Biochemist: The target is a bacterial CdiA-CT RNase A domain-containing protein from Actinomycetota: MAHKFTLNQQPAQTRKAHMGGGTGGGYSSQSSNLSSNIKDLATKYPLNSEGKFGKPGVGKSTQQVPSKDPLATGKEFFKKLSVGGKTKDLANGKGKITTFPDKSTIVFRPVSTSDGSPAMSVIVKGPSGLDYKIHFVKEVG

The starting nanobody is: EVQLVESGGGLVQAGESLRLSCAASGSLLIDLQMGWYRQPPGKQREGVAAIVLPDIKVYAESVKGRFAISKANAKNTVYLQMNSLRPEDTAVYYCKVRLYGVDYWGQGTQVTVSS

A model of the two together, with the target as the first chain:
């Protein structure tokens, strides 16, 4: 038998397809798609010193984003933050949830239970993770 | 479990510069959110500068263009370069790191800017 081929003894797809599975557990420096999406959205909506959108809201761990059209802004946030995630509807049409491979999560409710405003829960997993809510509120004036 | 030690504070004249350091032990700072806060005399603690997410730096409006936050992962240290200091920058400066839902604070370092 002729030996004219270059031997590649490792499957190329296995070596090159890794997004987190081939490096073993405890790989804490891997970025989630949610973090990248937050960075992109932050070019339009600045983050505060805690890495959160908006300004302090009424409740603990809540922020407010003032907008001329709160529902539209909330939908914009959800669309842009959900890139690369798996989105599904919440029960009874109450909203949408997007989940990422690192278990980071966003939940958008067009009508929140607390004050009726459009609202979003943001959970960023990782060593410096975030867990807070954003209410999209009508701007004054 | 994470310990933060600030250094580099002191008494300076208006217009001078200082560099604050925050050395961390007990965990690596790579990929962590970290920041500098200050408490002026008789006032509540306020945010000054932060590295949020891997590469986004945010600053209070009062310090933009004068202060710069940075980190040296090899030294496990975060810095605050403070240029063109003003008397209103007088405060105790604290560093903070968030790790797995817990905020860790340093002990603080005094910065006093005389006119």
């Amino acid at each position: 038998m002729a030996h004219k081929f270059t031997l590649n003894q490792q499957p190329a797809q296995t070596r090159k397809a890794h997004m987190g599975g081939g490096t073993g557990g405890g790989y804490s420096s891997q970025s989630s798609n949610l973090s990248s999406n937050i960075k992109d959205l932050a070019t339009k909506y600045p983050l505060n010193s805690e890495g959160k959108f908006g300004k302090p809201g009424v409740g603990k761990s809540t922020q407010q984003v003032p907008s001329k059209d709160p529902l539209a802004t909330g939908k914009e946030f959800f669309k842009k933050l959900s890139v690369g995630g798996k989105t599904k509807d919440l029960a009874n049409g109450k909203g949408k949830i997007t989940t990422f491979p690192d278990k980071s999560t966003i939940v958008f409710r067009p009508v929140s239970t607390s004050d009726g405003s459009p609202a979003m829960s943001v959970i960023v997993k990782g060593p410096s993770g975030l867990d807070y809510k954003i209410h999209f509120v009508k701007e004054v004036g | 479990e994470v310990q933060l030690v600030e250094s580099g504070g002191g008494l300076v004249q208006a217009g001078e510069s200082l560099r604050l350091s925050c050395a961390a032990s007990g965990s690596l700072l790579i990929d962590l959110q970290m920041g500098w806060y200050r408490q002026p005399p008789g006032k509540q603690r306020e945010g000054v500068a932060a590295i949020v997410l891997p590469d986004i730096k945010v600053y209070a409006e009062s310090v933009k263009g004068r202060f710069a936050i940075s980190k040296a992962n090899a030294k496990n240290t975060v810095y605050l370069q403070m240029n063109s200091l003003r008397p209103e920058d007088t405060a105790v400066y604290y560093c903070k790191v968030r790790l797995y839902g817990v905020d860790y604070w340093g002990q603080g370092t005094q910065v006093t800017v005389s006119s």

How does it sit?

Structural biologist: Structures and outcomes here are all computed, not measured. Numbering runs sequentially along each chain. The nanobody's L32, L99 and Y100 gather around target loop residue P127, with Y100 making a backbone-to-backbone hydrogen bond, while its Q33 and R98 hydrogen-bond to neighbouring S128. In CDR2, A50 and V58 meet target S49, V52 meets G51, and L53 and I56 rest on helical I38 and K39. Each trial is compared with the best design so far, the parent sequence.

Biochemist: Evaluate D31Q+L32R+V52Q+Y100H: better, worse or equivalent?

Structural biologist: Far worse, by prediction, with no reliable pose. Three of these mutations put more polar side chains against target P127 and G51, plausibly spoiling nonpolar contact, but their effects can't be separated.

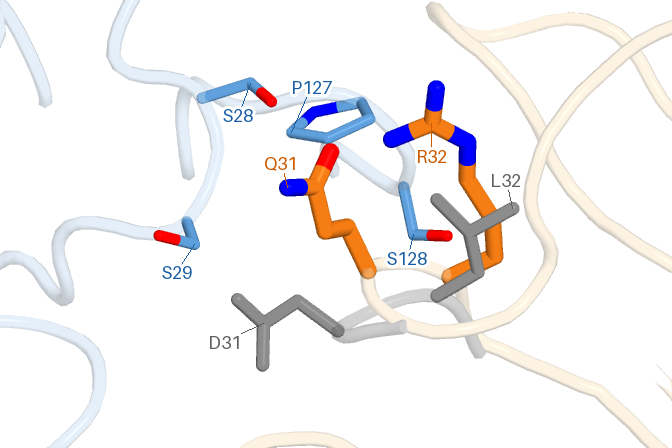
D31Q and L32R on the parent's pose near target S29, P127 and S128, with old side chains gray, new ones orange and target residues blue. In every panel, a dashed line is a polar contact in that particular model; the text goes by what most predictions agree on, which may be fewer bonds.

Biochemist: Is Q33T+V52N+V58N+R98H expected to bind less well?

Structural biologist: Yes, much weaker binding is predicted, and no convincing complex forms. Both residues bonded to target S128 change, and polar asparagines replace the valines against G51 and S49. Any of these could be responsible.

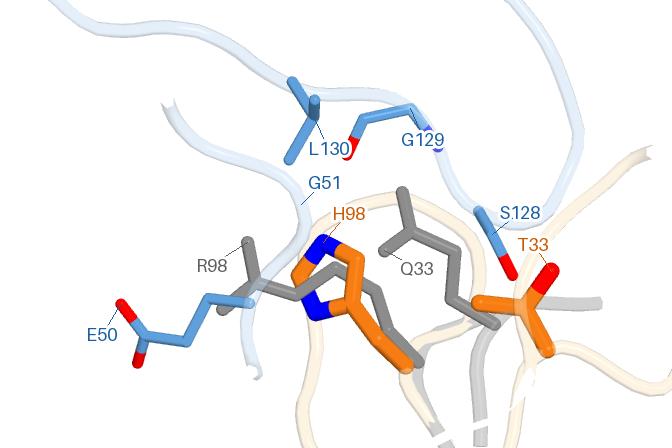
R98H and Q33T on the parent's pose near target E50, S128 and L130.

Biochemist: How does L29I+Q33M+K57P+Y100W affect the bound state?

Structural biologist: It is predicted to be stabilised, so this becomes the parent sequence. In a shifted pose, M33 keeps the backbone hydrogen bond to target S128 and reaches L130, a natural partner for methionine. W100 keeps the bond to P127 and also covers G126. Positions 29 and 57 make no lasting contact. The extra packing may explain the gain, though no mutation is isolated.

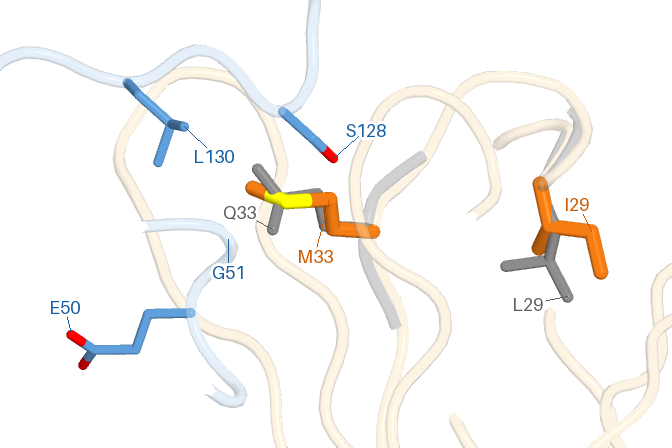
Q33M and L29I, with the old binder on the new pose, near target E50, S128 and L130.

Biochemist: And L28Y+M33F+L53R+L99F: better, worse or equivalent?

Structural biologist: Predicted to be far worse, without a dependable pose. Rigid rings replace the nanobody's side chains against target L130 and P127, and a charge replaces L53, which now lies against S128. Crowding or a partly buried charge could be at fault.

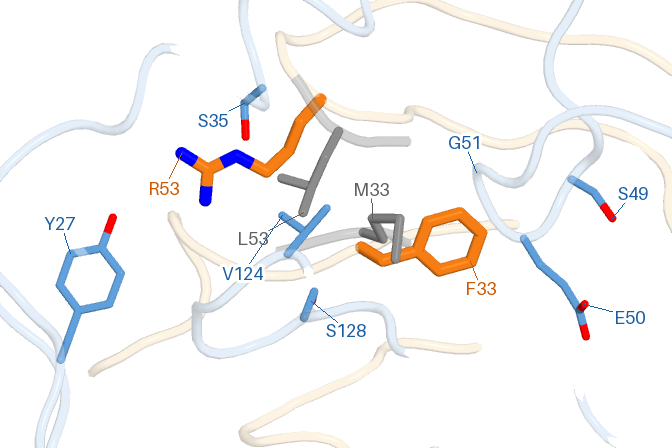
L53R and M33F on the parent's pose near target S35, E50, V124 and S128.

Biochemist: Is L28S+M33N predicted to weaken binding?

Structural biologist: No, comparable binding is expected, and the parent sequence stays. Position 28 remains off the interface. N33 keeps the S128 hydrogen bond but loses target L130. As the pose moves, the nanobody's D55 forms a salt bridge with K39 and its V58 meets N48, perhaps compensating.

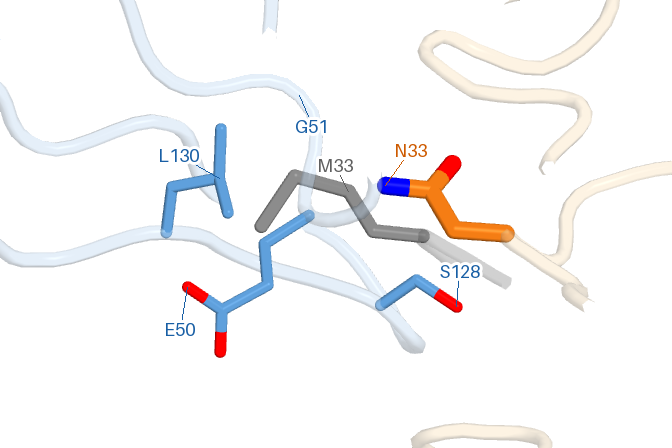
M33N near target E50, S128 and L130.

Biochemist: What is the impact of L53K?

Structural biologist: The modelled bound state is greatly destabilised, with no trustworthy pose. This single mutation removes the leucine lying against target S128. I infer that the site favors a hydrophobic side chain and accommodates a positive charge poorly, which also fits the trial containing L53R.

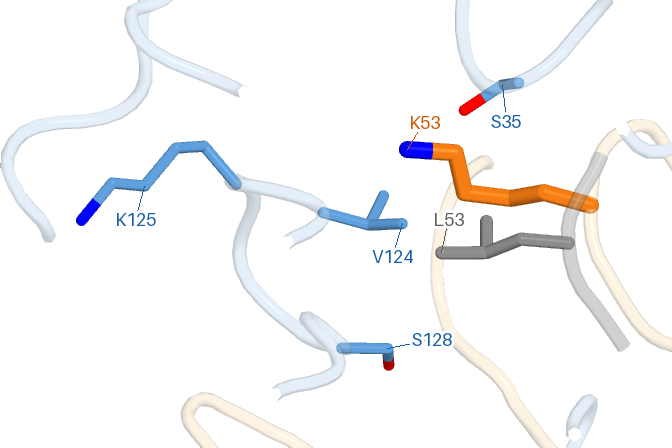
L53K on the parent's pose near target S35, V124, K125 and S128.

Biochemist: How would you rate L28I+M33Q+V58M+W100F?

Structural biologist: Far worse in the prediction, and it finds no clear pose. The nanobody gives up the methionine on target L130, shrinks the ring over G126 and P127, and lengthens the side chain against L47 and S49. Which matters is unresolved.

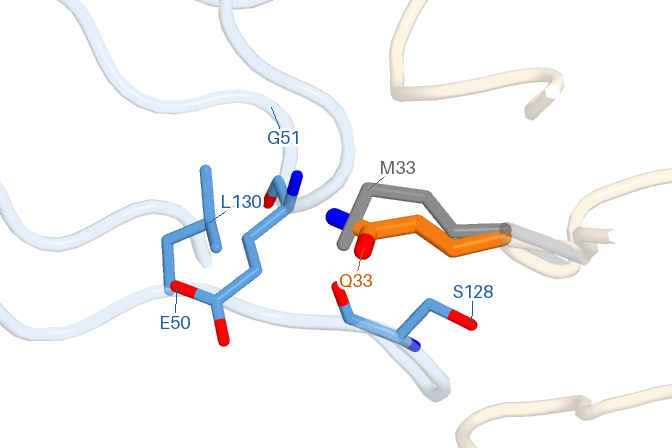
M33Q on the parent's pose near target E50, S128 and L130.

Biochemist: Is weaker binding predicted for I56L?

Structural biologist: No, better binding is predicted, and the mutation is carried forward. Leucine rests on target K39 just as isoleucine does, but the pose adjusts and the nanobody's K96 gains a salt bridge with E50. Moving the side chain's branch point outward may permit that seating.

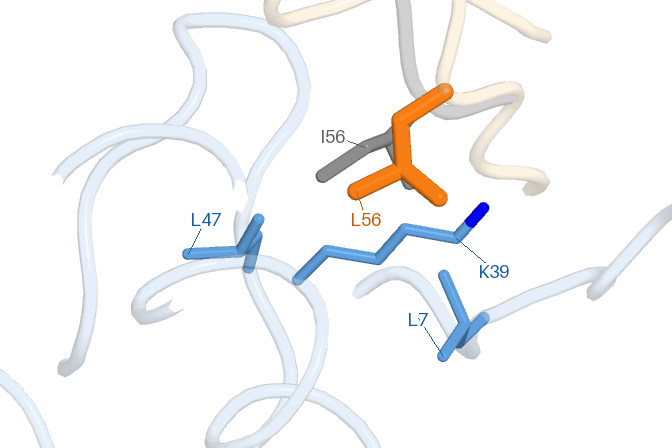
I56L, with the old binder on the new pose, near target L7, K39 and L47.

Biochemist: What does M34P do to the bound state?

Structural biologist: It is predicted to destabilise it. Neither residue makes steady target contact, yet the neighbours suffer: L32 leaves target P127, and M33 loses its S128 bond and L130 contact, gaining only contact with E50. Proline restricts the backbone and lacks an amide hydrogen, so it probably distorts this stretch.

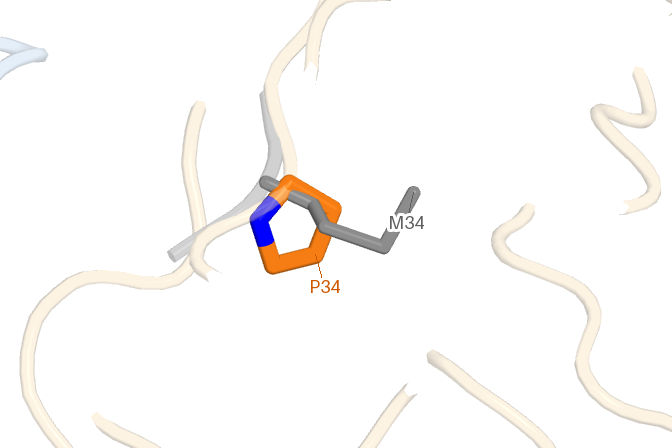
M34P, with no target residue close enough to draw.

Biochemist: Evaluate L32F+A50Q+L53S+L56W.

Structural biologist: A far worse predicted binder, with no credible pose. Larger side chains confront target P127, S49 and K39, while serine removes the leucine now lying on S35 and I38. Both crowding and lost hydrophobic contact are plausible.

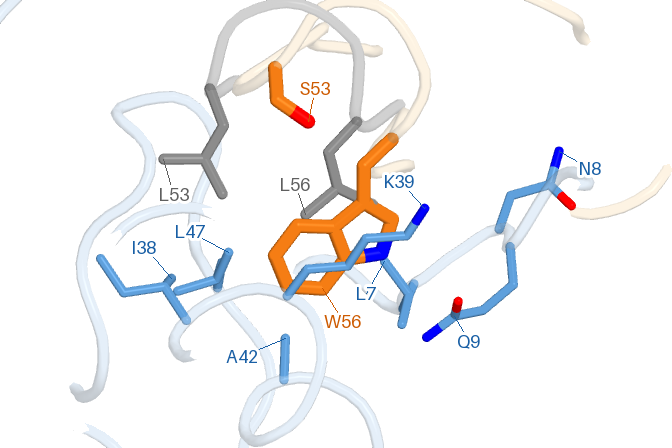
L56W and L53S on the parent's pose near target I38, K39, A42 and L47.

Biochemist: Is L28S+P54R+R98H+L99Y predicted to bind less well?

Structural biologist: No, it is expected to bind better and becomes the parent sequence. R54 hydrogen-bonds to the backbone of target Q30, where proline had no steady contact. H98 keeps the S128 bond, giving up arginine's salt bridge with E50 but also its likely repulsion by target K52. Y99 stays on P127, and S28 has no steady partner. With the shift, L53's backbone bonds to K39, and M33 trades packing on S128 and L130 for E50. No one mutation can take the credit.

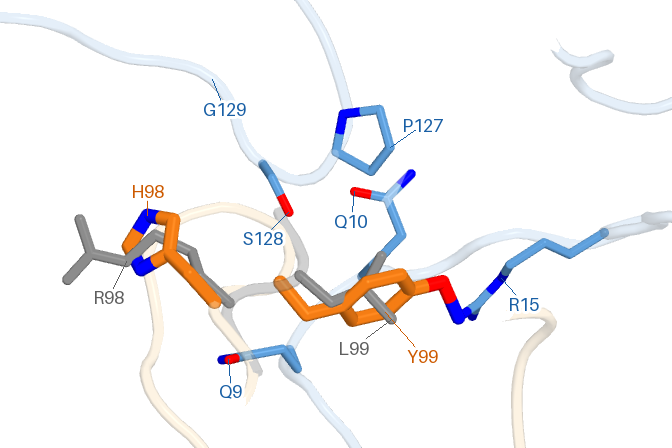
R98H and L99Y, with the old binder on the new pose, near target P127, S128 and G129.

Biochemist: Characterise the impact of S28G+L53I+D55E+H98Y.

Structural biologist: Strong destabilisation is predicted, and the pose is uncertain. The mutations reshape the leucine against target S35, I38 and K39, lengthen the acid paired with K39, and enlarge the ring at S128. They look conservative, so shape may matter, but the cause is unclear.

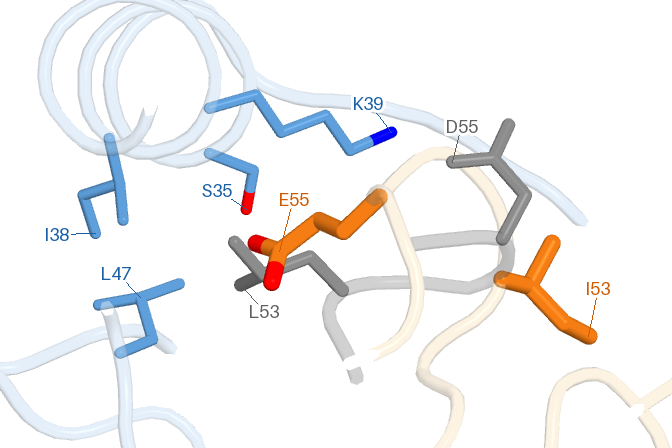
L53I and D55E on the parent's pose near target S35, I38 and K39.

Biochemist: Is I30F+Y104V better, worse or equivalent?

Structural biologist: About equivalent by prediction, so the parent sequence stands. The nanobody loses I30's glancing contacts and Y104's contact with target F5. Its Y99 also leaves P127, but D31 arrives there and V58 settles on S49. The changes seem to cancel.

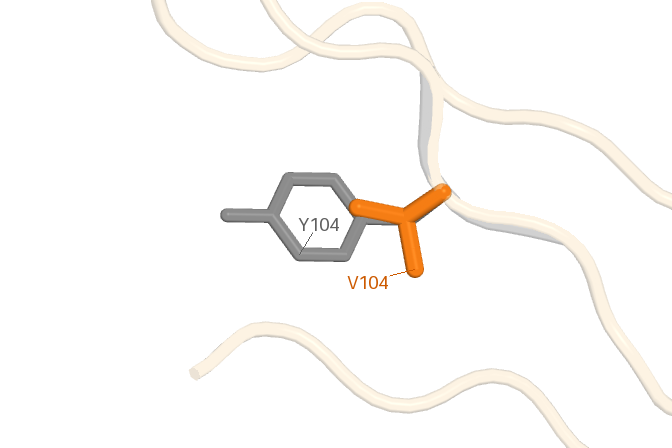
Y104V, with the old binder on the new pose and no target residue close enough to draw.

Biochemist: Is D55E+V58M+Y99L+W100F expected to reduce binding?

Structural biologist: Yes, sharply weaker binding is predicted, with no well-defined pose. Both rings on target P127 change, along with the acid paired with K39 and the valine near L47. D55E and V58M each recur from combinations that fared badly, which makes them suspects without proving either responsible.

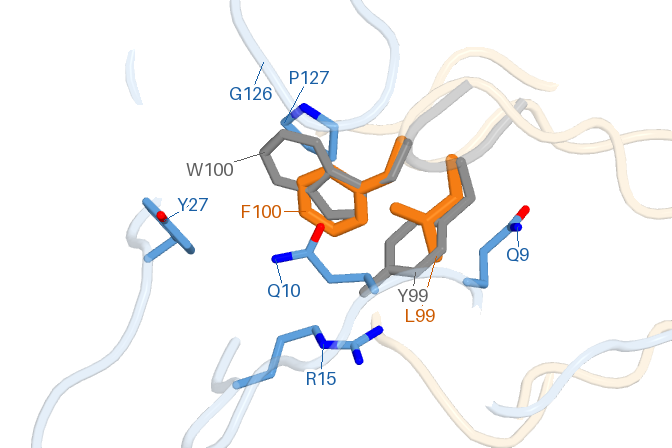
W100F and Y99L on the parent's pose near target Q10, G126 and P127.

Biochemist: How does R54L+W100F affect the bound state?

Structural biologist: The prediction is stabilisation, and both are kept. L54 exchanges the bond to target Q30 for packing on helical S35, S36 and K39. F100 relinquishes Q10 and G126 but still holds P127. M33 regains S128 and L130, and framework Y37 meets S49, while L53 and D55 lose their bonds to K39. Closer nonpolar packing may outweigh those losses. Phenylalanine at 100 is evidently tolerated in this setting.

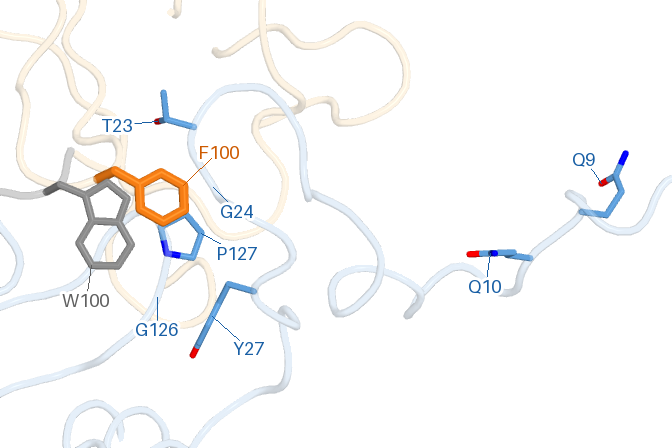
W100F near target Q10, G126 and P127.

Biochemist: Which design is best overall?

Structural biologist: That one, predicted to bind far better than the start, with a confidently modelled interface: EVQLVESGGGLVQAGESLRLSCAASGSSIIDLMMGWYRQPPGKQREGVAAIVLLDLPVYAESVKGRFAISKANAKNTVYLQMNSLRPEDTAVYYCKVHYFGVDYWGQGTQVTVSS

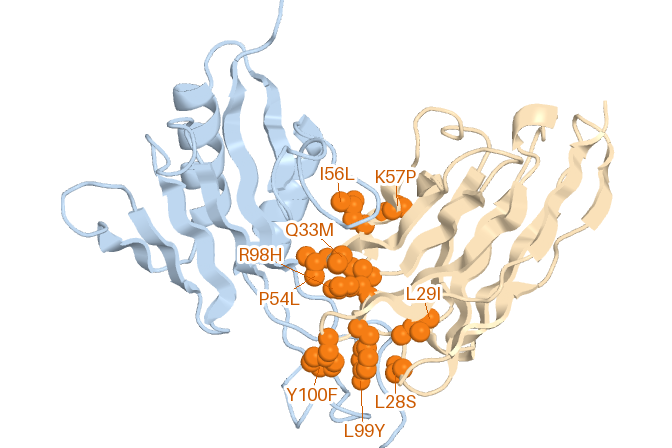
The final complex, with the target pale blue, the binder pale orange and side chains differing from the start as orange spheres.

Biochemist: So what does this target want?

Structural biologist: The predictions favor enclosing target P127 with the nanobody's L32 and aromatic rings at 99 and 100, while backbone hydrogen bonds hold P127 and S128. Histidine suits 98, and methionine at 33 reaches L130, although asparagine is tolerated. Against the target's S35 to K39 helix, they favor leucines at 53, 54 and 56. Compact nonpolar residues at 50, 52 and 58 fit the L47 to G51 loop, with Y37 bonding to S49 and K96 pairing with E50.

The clearest things to avoid are lysine at 53 and proline at 34. Other replacements at 53, polar residues at 52, D55E and V58M also accompany much weaker predicted binding, but only in combination.